Client: How does a binder grip a site that mixes exposed strand backbone, greasy side chains and charges of both signs? That is the problem posed by this DUF3331 domain-containing protein from Burkholderiaceae.

Target: MSNAAANVMINVRIFERPSAHVLIIAWREAGRCCYSEQRWERTKASEAGVCALSGEAIAPGQPVFKPVGDPAPLNQKARIAESSVRDIVEPDDVLA

Starting 85-residue minibinder: MLKIKSASPAKDKKGKENFVQLITEEGKTYLISLEMWNSEWLYDGQPQGYDEKGNPLQYDRDFSMDDLEYIYKYVKAMRKKLAAQ

Folding the sequences together gives this model.
Amino acid sequence: MSNAAANVMINVRIFERPSAHVLIIAWREAGRCCYSEQRWERTKASEAGVCALSGEAIAPGQPVFKPVGDPAPLNQKARIAESSVRDIVEPDDVLA
Amino acid sequence: MLKIKSASPAKDKKGKENFVQLITEEGKTYLISLEMWNSEWLYDGQPQGYDEKGNPLQYDRDFSMDDLEYIYKYVKAMRKKLAAQ
């Protein structure tokens, strides 16, 4: 019997960072959604929050990634701090 | 964790390759729905996969992140191959 009072554990795995501005991640939220391949895009945080990957605090204006999709995904308010994925190798896609 | 040994495409009832079949090192077979690859199961109402007995699977319960990463890499490669045809 599942524990009806328990918060669903959320597990996040970064599968790749195709560019400086894009992450491909898996999001597993038991009983609610599983995005096996979810695109996240870089933006600036509009408000304070908590990084879904590392648990570090996010300040307004901080570079973050957010889920994208249409219709809006269930985890649309989640953010991953850019600082928590800094070590992930990315292609250099700088336009002249 | 399934300890996936191999993956291959599998057909649905209409003959379309809408599944990936996984075989584990223990010899167990699972079917993974490409239509439910990203799923909001509370709203979609469809299983994300099936075991050999036809029991429904949920990615958030029945697979580790290592399992999902294996499947993701396979699906990406499979889509790339199909797009080249």
């Amino acid at each position: 019997m599942s524990n009806a009072a328990a918060n669903v554990m959320i597990n996040v795995r970064i599968f790749e960072r195709p560019s400086a501005h894009v992450l491909i991640i898996a999001w597993r939220e038991a009983g609610r959604c599983c995005y096996s391949e979810q695109r996240w895009e870089r933006t600036k945080a509009s408000e304070a929050g908590v990084c879904a990957l590392s648990g570090e605090a996010i300040a307004p204006g901080q570079p973050v990634f957010k889920p994208v999709g249409d219709p809006a995904p269930l985890n649309q308010k989640a953010r991953i701090a850019e600082s928590s994925v800094r070590d992930i190798v990315e292609p250099d896609d700088v336009l002249a | 964790m399934l300890k996936i040994k191999s993956a291959s495409p599998a057909k649905d009832k209409k003959g379309k390759e809408n599944f990936v079949q996984l075989i584990t090192e223990e010899g167990k077979t699972y079917l993974i729905s490409l239509e439910m690859w990203n799923s909001e199961w509370l709203y979609d109402g469809q299983p994300q996969g099936y075991d050999e007995k036809g029991n429904p699977l949920q990615y958030d319960r029945d697979f580790s992140m290592d399992d999902l990463e294996y499947i993701y890499k396979y699906v990406k490669a499979m889509r790339k191959k199909l797009a080249a045809q």

Consultant: The starting design lays a helix across target R13, F15 and E16, while its loops reach target R28 and the stretch from C34 to E37. All structures and binding outcomes here are computational estimates, not measurements.

Client: Would S39N/E40Q/K76E bind less well than the starting design?

Consultant: Yes, far less well in the prediction, with no reliable pose. Binder E40 originally hydrogen-bonds to target Y35, and binder K76 pairs with target E16. Reversing that lysine's charge may cause repulsion, though three changes share the blame.

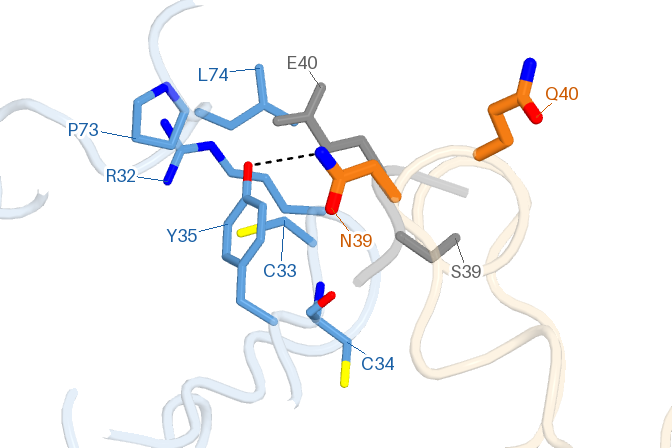
E40Q and S39N near target C34, Y35 and L74, with old side chains gray, new ones orange and target residues blue. Throughout, dashed lines are the polar contacts of just the one model drawn; the description keeps to bonds found in a majority of the models.

Client: What's the effect of D66K/E69D?

Consultant: Negative, strongly so in the model, which cannot place this mutant confidently. Both original acids form salt bridges with target R13. Lysine probably repels that arginine, and aspartate has less reach than glutamate.

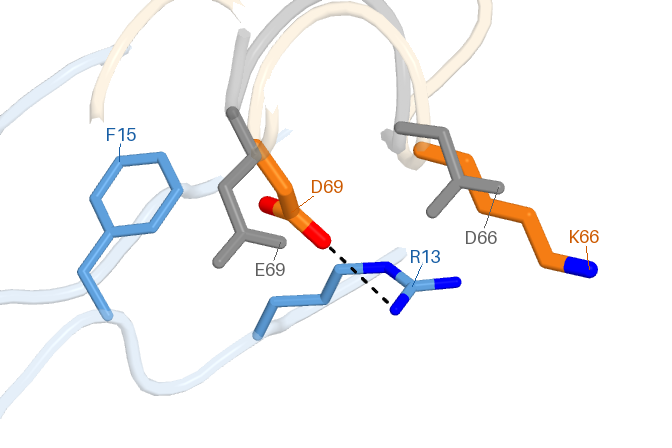
E69D and D66K beside target R13 and F15.

Client: Is binding gained or reduced with N38I/S39N/Y72K?

Consultant: Sharply reduced, by prediction, and the pose is uncertain. Binder Y72 normally covers target F15, E16, I24 and E37, a broad patch that lysine may fill poorly. Isoleucine also cannot make binder N38's side-chain hydrogen bond to the backbone of target E37.

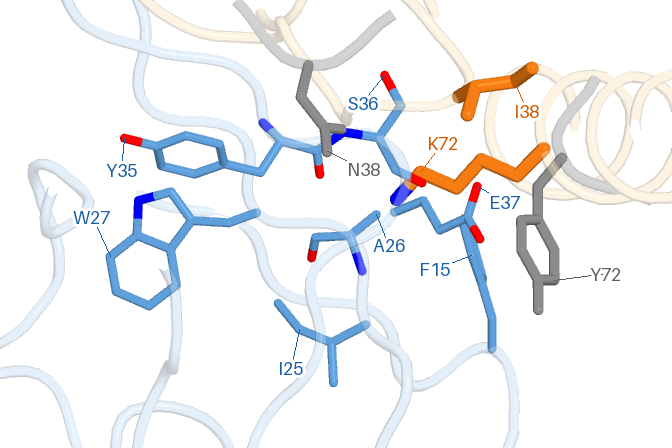
Y72K and N38I laid onto the earlier pose, near target F15, S36 and E37.

Client: What is the net effect of E40S/F63K/M65R?

Consultant: A large predicted loss, with no dependable pose. Binder M65 nestles against target N11, V12, R13 and A26, so arginine there plausibly crowds a like charge. Binder F63's hydrogen bond to target R28 uses backbone, making its replacement harder to judge.

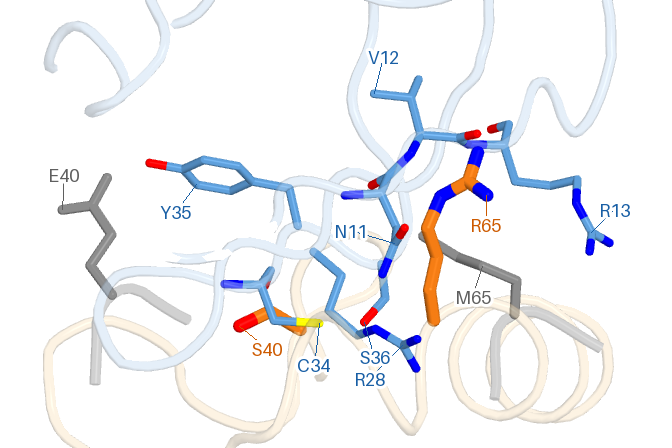
M65R and E40S laid onto the earlier pose, near target V12, R13 and Y35.

Client: Is L68F/Y72E/K76L an upgrade?

Consultant: No, a steep computed downgrade, without a settled pose. Binder L68 only grazes the target, but the other mutations remove a ring from target F15 and a positive partner from target E16, while putting an acid nearby.

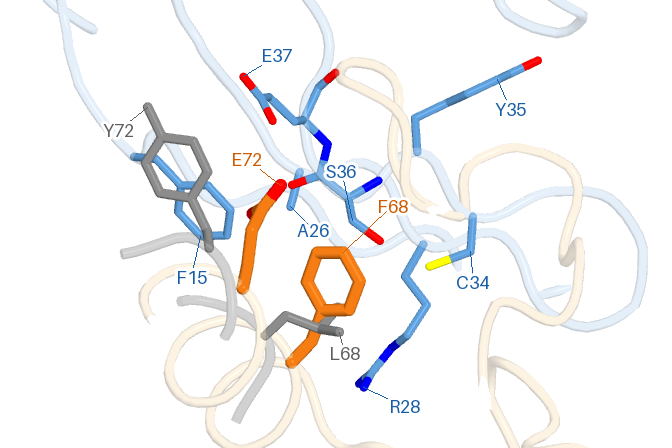
Y72E and L68F laid onto the earlier pose, near target F15, S36 and E37.

Client: Would W41N/L42E bind less well?

Consultant: No, about as well in the model. Neither original residue touches the target consistently. Binder N41 and E42 now hydrogen-bond to the backbone of target C34, and E42 also bonds to target S36. However, binder W37 and N38 lose backbone hydrogen bonds, perhaps cancelling the benefit. The starting design stays.

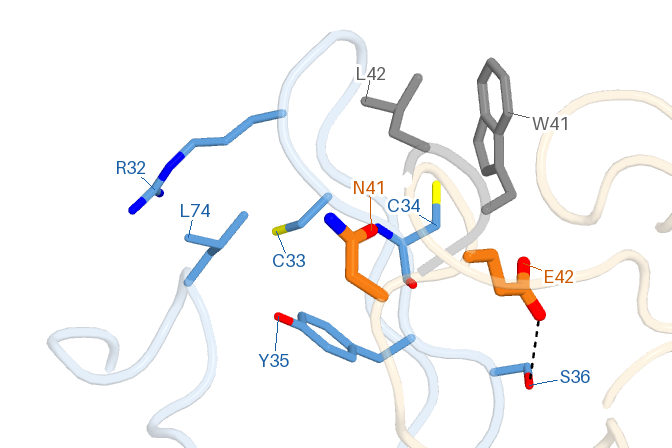
W41N and L42E near target C33, C34 and S36, with the old binder laid onto the new pose.

Client: What's the effect of E40Y/D60Q/M65Q?

Consultant: Very negative, as predicted, with no trustworthy pose. Binder D60 originally rests against target R28, so glutamine removes a potentially helpful charge. Making binder position 65 polar may also weaken packing around target A26.

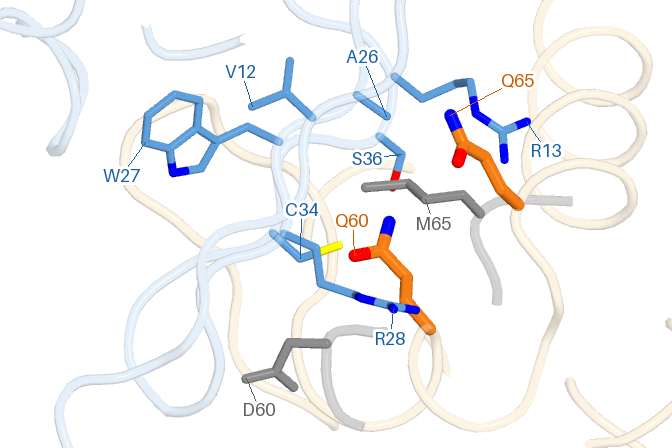
M65Q and D60Q laid onto the earlier pose, near target R13, A26 and R28.

Client: Is binding gained or reduced with L42H/F63Y?

Consultant: Reduced, in the prediction. Binder H42 picks up contact with target Y35, and binder Y63 keeps the backbone bond to target R28. The pose shifts, but these contacts don't explain the decline.

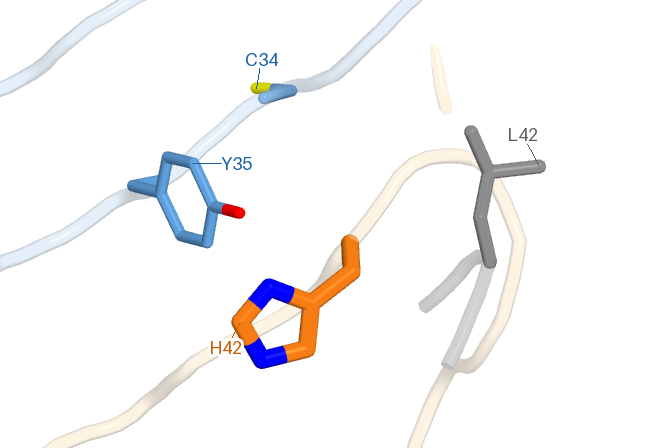
L42H near target C34 and Y35, with the old binder laid onto the new pose.

Client: What is the net effect of N38R/M65Y/L68I?

Consultant: A modelled loss. Binder Y65 hydrogen-bonds to the backbone of target N11 and R28, and binder I68 meets target F15. Yet the binder moves, giving up its hold on target E37 through position 38 and its backbone bond to target S36. Those losses may outweigh the additions.

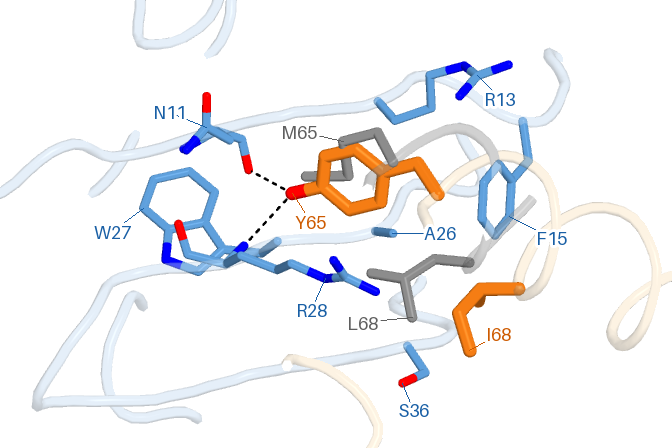
M65Y and L68I near target N11, F15 and R28.

Client: Is L42I/D60S/E69I an upgrade?

Consultant: No, a major predicted downgrade, leaving the pose unresolved. Two binder acids disappear, D60 beside target R28 and E69 beside target R13. Isoleucine can neither pair with nor hydrogen-bond to that second arginine, which may matter.

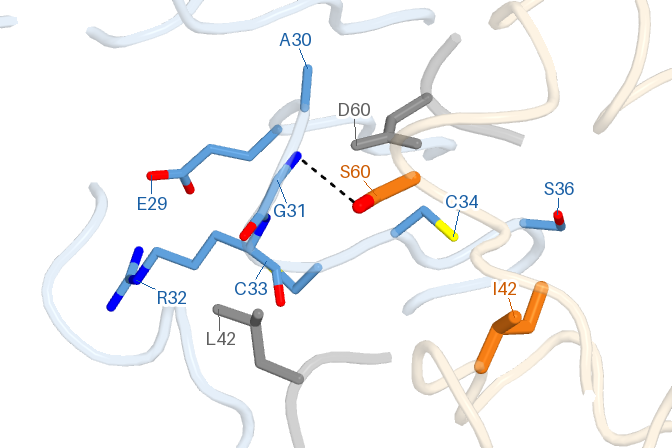
D60S and L42I near target R32, C34 and S36.

Client: Would S39A/E40K/E69T bind less well?

Consultant: No, predicted binding is about level. Binder T69 replaces the salt bridge to target R13 with a hydrogen bond and still touches target F15, suggesting a neutral polar group can serve. Binder K40 trades target Y35 and L74 for C33. The starting design remains the best so far.

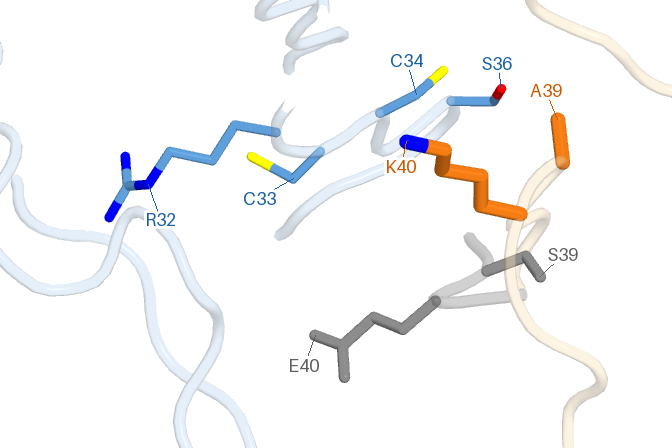
E40K and S39A near target C33 and C34, with the old binder laid onto the new pose.

Client: What's the effect of W37H/N38Y/Y59L?

Consultant: Negative, in the model. The pose shifts, binder H37 lets go of target S36 and E37, and binder Y38 touches E37 without asparagine's hydrogen bond. Binder L59 loses tyrosine's packing against target C34. The loops seem less well anchored.

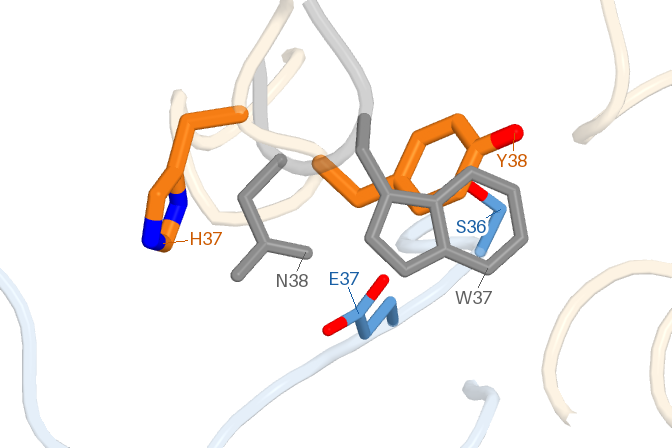
N38Y and W37H near target S36 and E37, with the old binder laid onto the new pose.

Client: Is binding gained or reduced with W37F/W41N/Y70E?

Consultant: Gained, by prediction, so this becomes the best design so far. The contacts offer little explanation: binder F37 only brushes target S36 and E37, where tryptophan made hydrogen bonds, and binder N41 and E70 have no lasting contact. The shifted pose does bring binder E69 snugly against target R13.

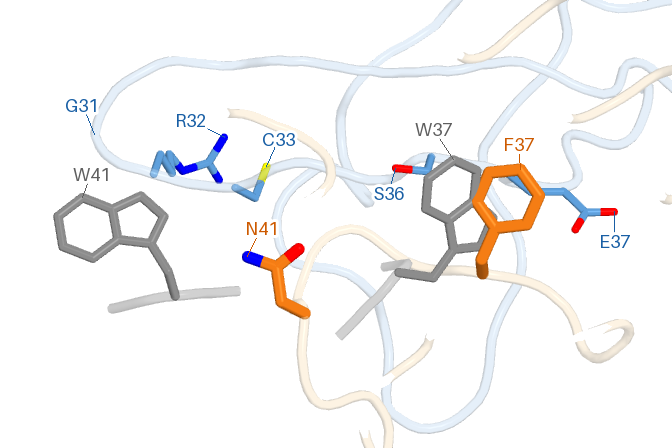
W37F and W41N near target C33, S36 and E37.

Client: Building on that design, what is the net effect of S64I/Y72F/K76L?

Consultant: A large computed loss. Binder position 64 still just grazes target R28, and binder F72 preserves the ring's packing. However, both the tyrosine hydrogen bond and the lysine salt bridge to target E16 vanish. Leaving that acid without these partners is the likely cost.

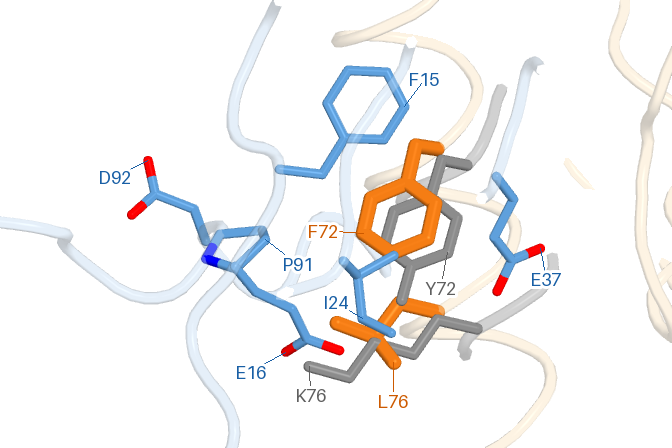
Y72F and K76L near target F15, E16 and I24.

Client: Is D60E/D66F an upgrade over the best design so far?

Consultant: No, a sideways move in the prediction, and it isn't kept. Binder E60 retains target C34 but loses R28, while binder F66 swaps the salt bridge with target R13 for packing. A new backbone bond between binder N41 and target C34 may compensate.

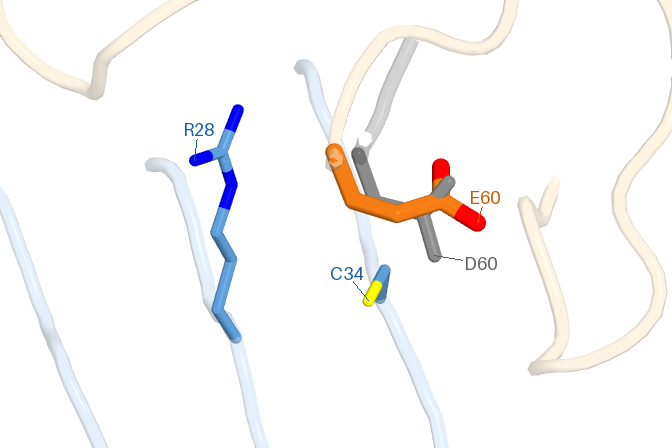
D60E near target R28 and C34.

Client: Would F37L/L68R/K76Y bind less well?

Consultant: Yes, much less well by the model, with no convincing pose. Tyrosine cannot reproduce binder K76's salt bridge to target E16, and arginine may fit badly where binder L68 leans on target S36.

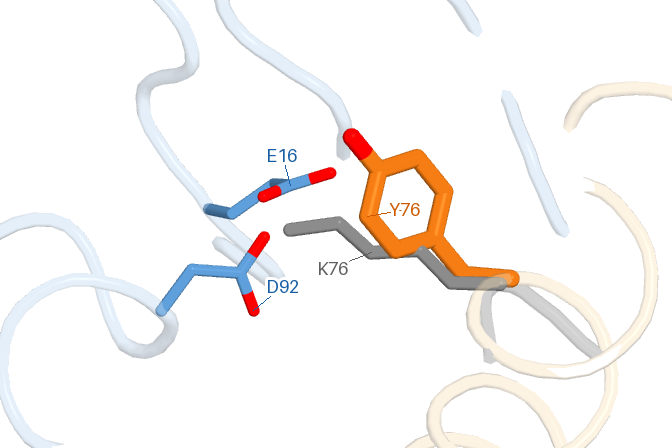
K76Y laid onto the earlier pose, near target E16 and D92.

Client: What's the effect of F37R/S39Q/D66Y?

Consultant: Negative, as computed. Binder R37 and Q39 add backbone hydrogen bonds to target S36 and C34, while binder Y66 replaces the salt bridge to target R13 with packing. The phenylalanine mutant tolerated losing that bridge, so the contacts leave this result unexplained.

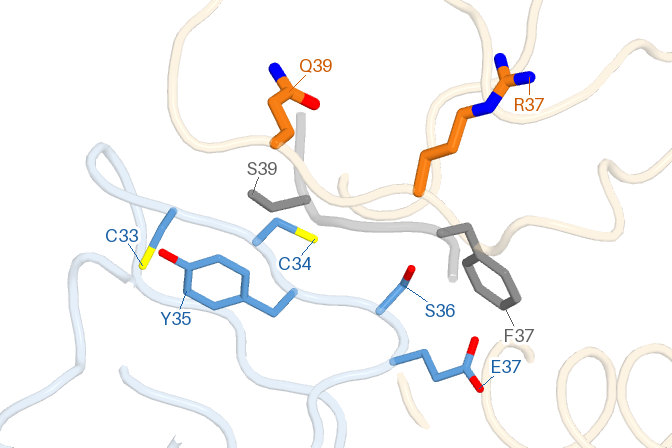
S39Q and F37R near target C34, S36 and E37.

Client: Is binding gained or reduced with M65R/K76R/K80R?

Consultant: Greatly reduced in the prediction, with no firm pose. Binder positions 76 and 80 keep their charge. That makes position 65 the main suspect, since methionine packs between target R13 and R28, an unwelcoming spot for another arginine.

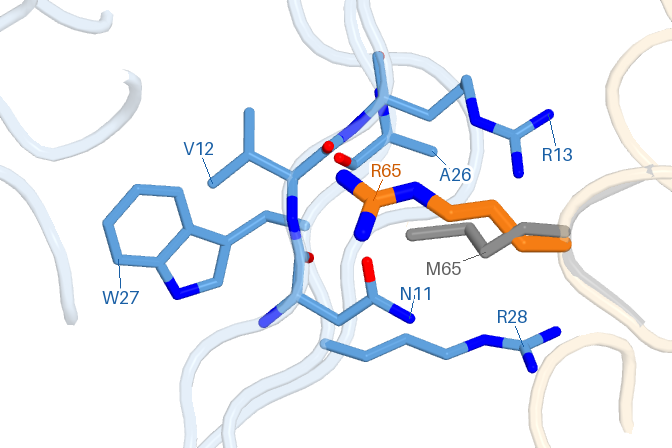
M65R laid onto the earlier pose, near target R13, A26 and R28.

Client: What is the net effect of Q21K/L42E?

Consultant: A predicted gain, and both mutations are kept. Binder K21 stays off the interface. Where leucine had no stable contact, binder E42 pairs backbone to backbone with target C34 and hydrogen-bonds to target S36. Binder N41 now engages target C33, C34 and Y35 too. The same pair brought no gain in the starting design, so its surroundings probably matter.

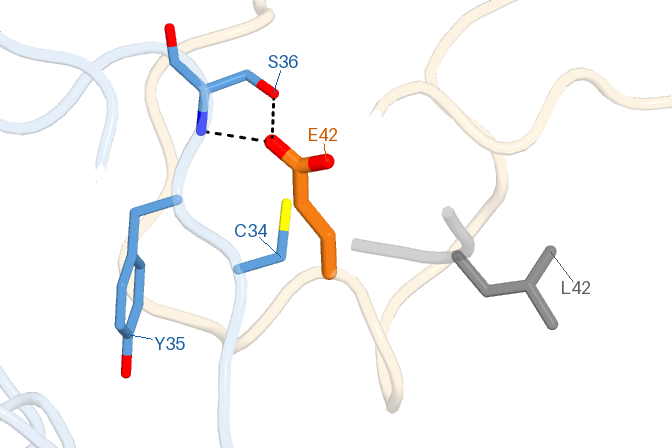
L42E beside target C34, Y35 and S36.

Client: Which design comes out best overall?

Consultant: That last mutant, carrying Q21K/W37F/W41N/L42E/Y70E. It is predicted to bind far better than the start, with a confidently modelled interface.

Final sequence: MLKIKSASPAKDKKGKENFVKLITEEGKTYLISLEMFNSENEYDGQPQGYDEKGNPLQYDRDFSMDDLEEIYKYVKAMRKKLAAQ

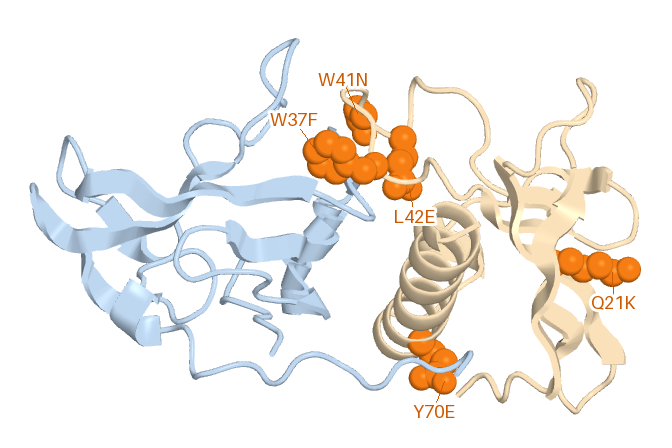
The final complex, with the target pale blue, the binder pale orange and side chains differing from the start as orange spheres.

Client: So what does this target want from a binder?

Consultant: The predictions favor hydrophobic M65 against target A26, and Y72 over target F15 and I24, with its hydroxyl and K76 both serving target E16. Target R13 suits the binder's acids at 66 and 69, although mutants with phenylalanine at 66 or threonine at 69 hold level. In the loop, polar N41 and E42 satisfy the target's backbone from R32 to S36. The final binder also pairs R79 with target E37 and packs its helix against target V94 and L95.

Since mutations always come in groups, individual roles are inferred. Still, the predictions argue against positive charge near target R13, against stripping target E16 of its partners, and against assuming that extra contacts mean a better design.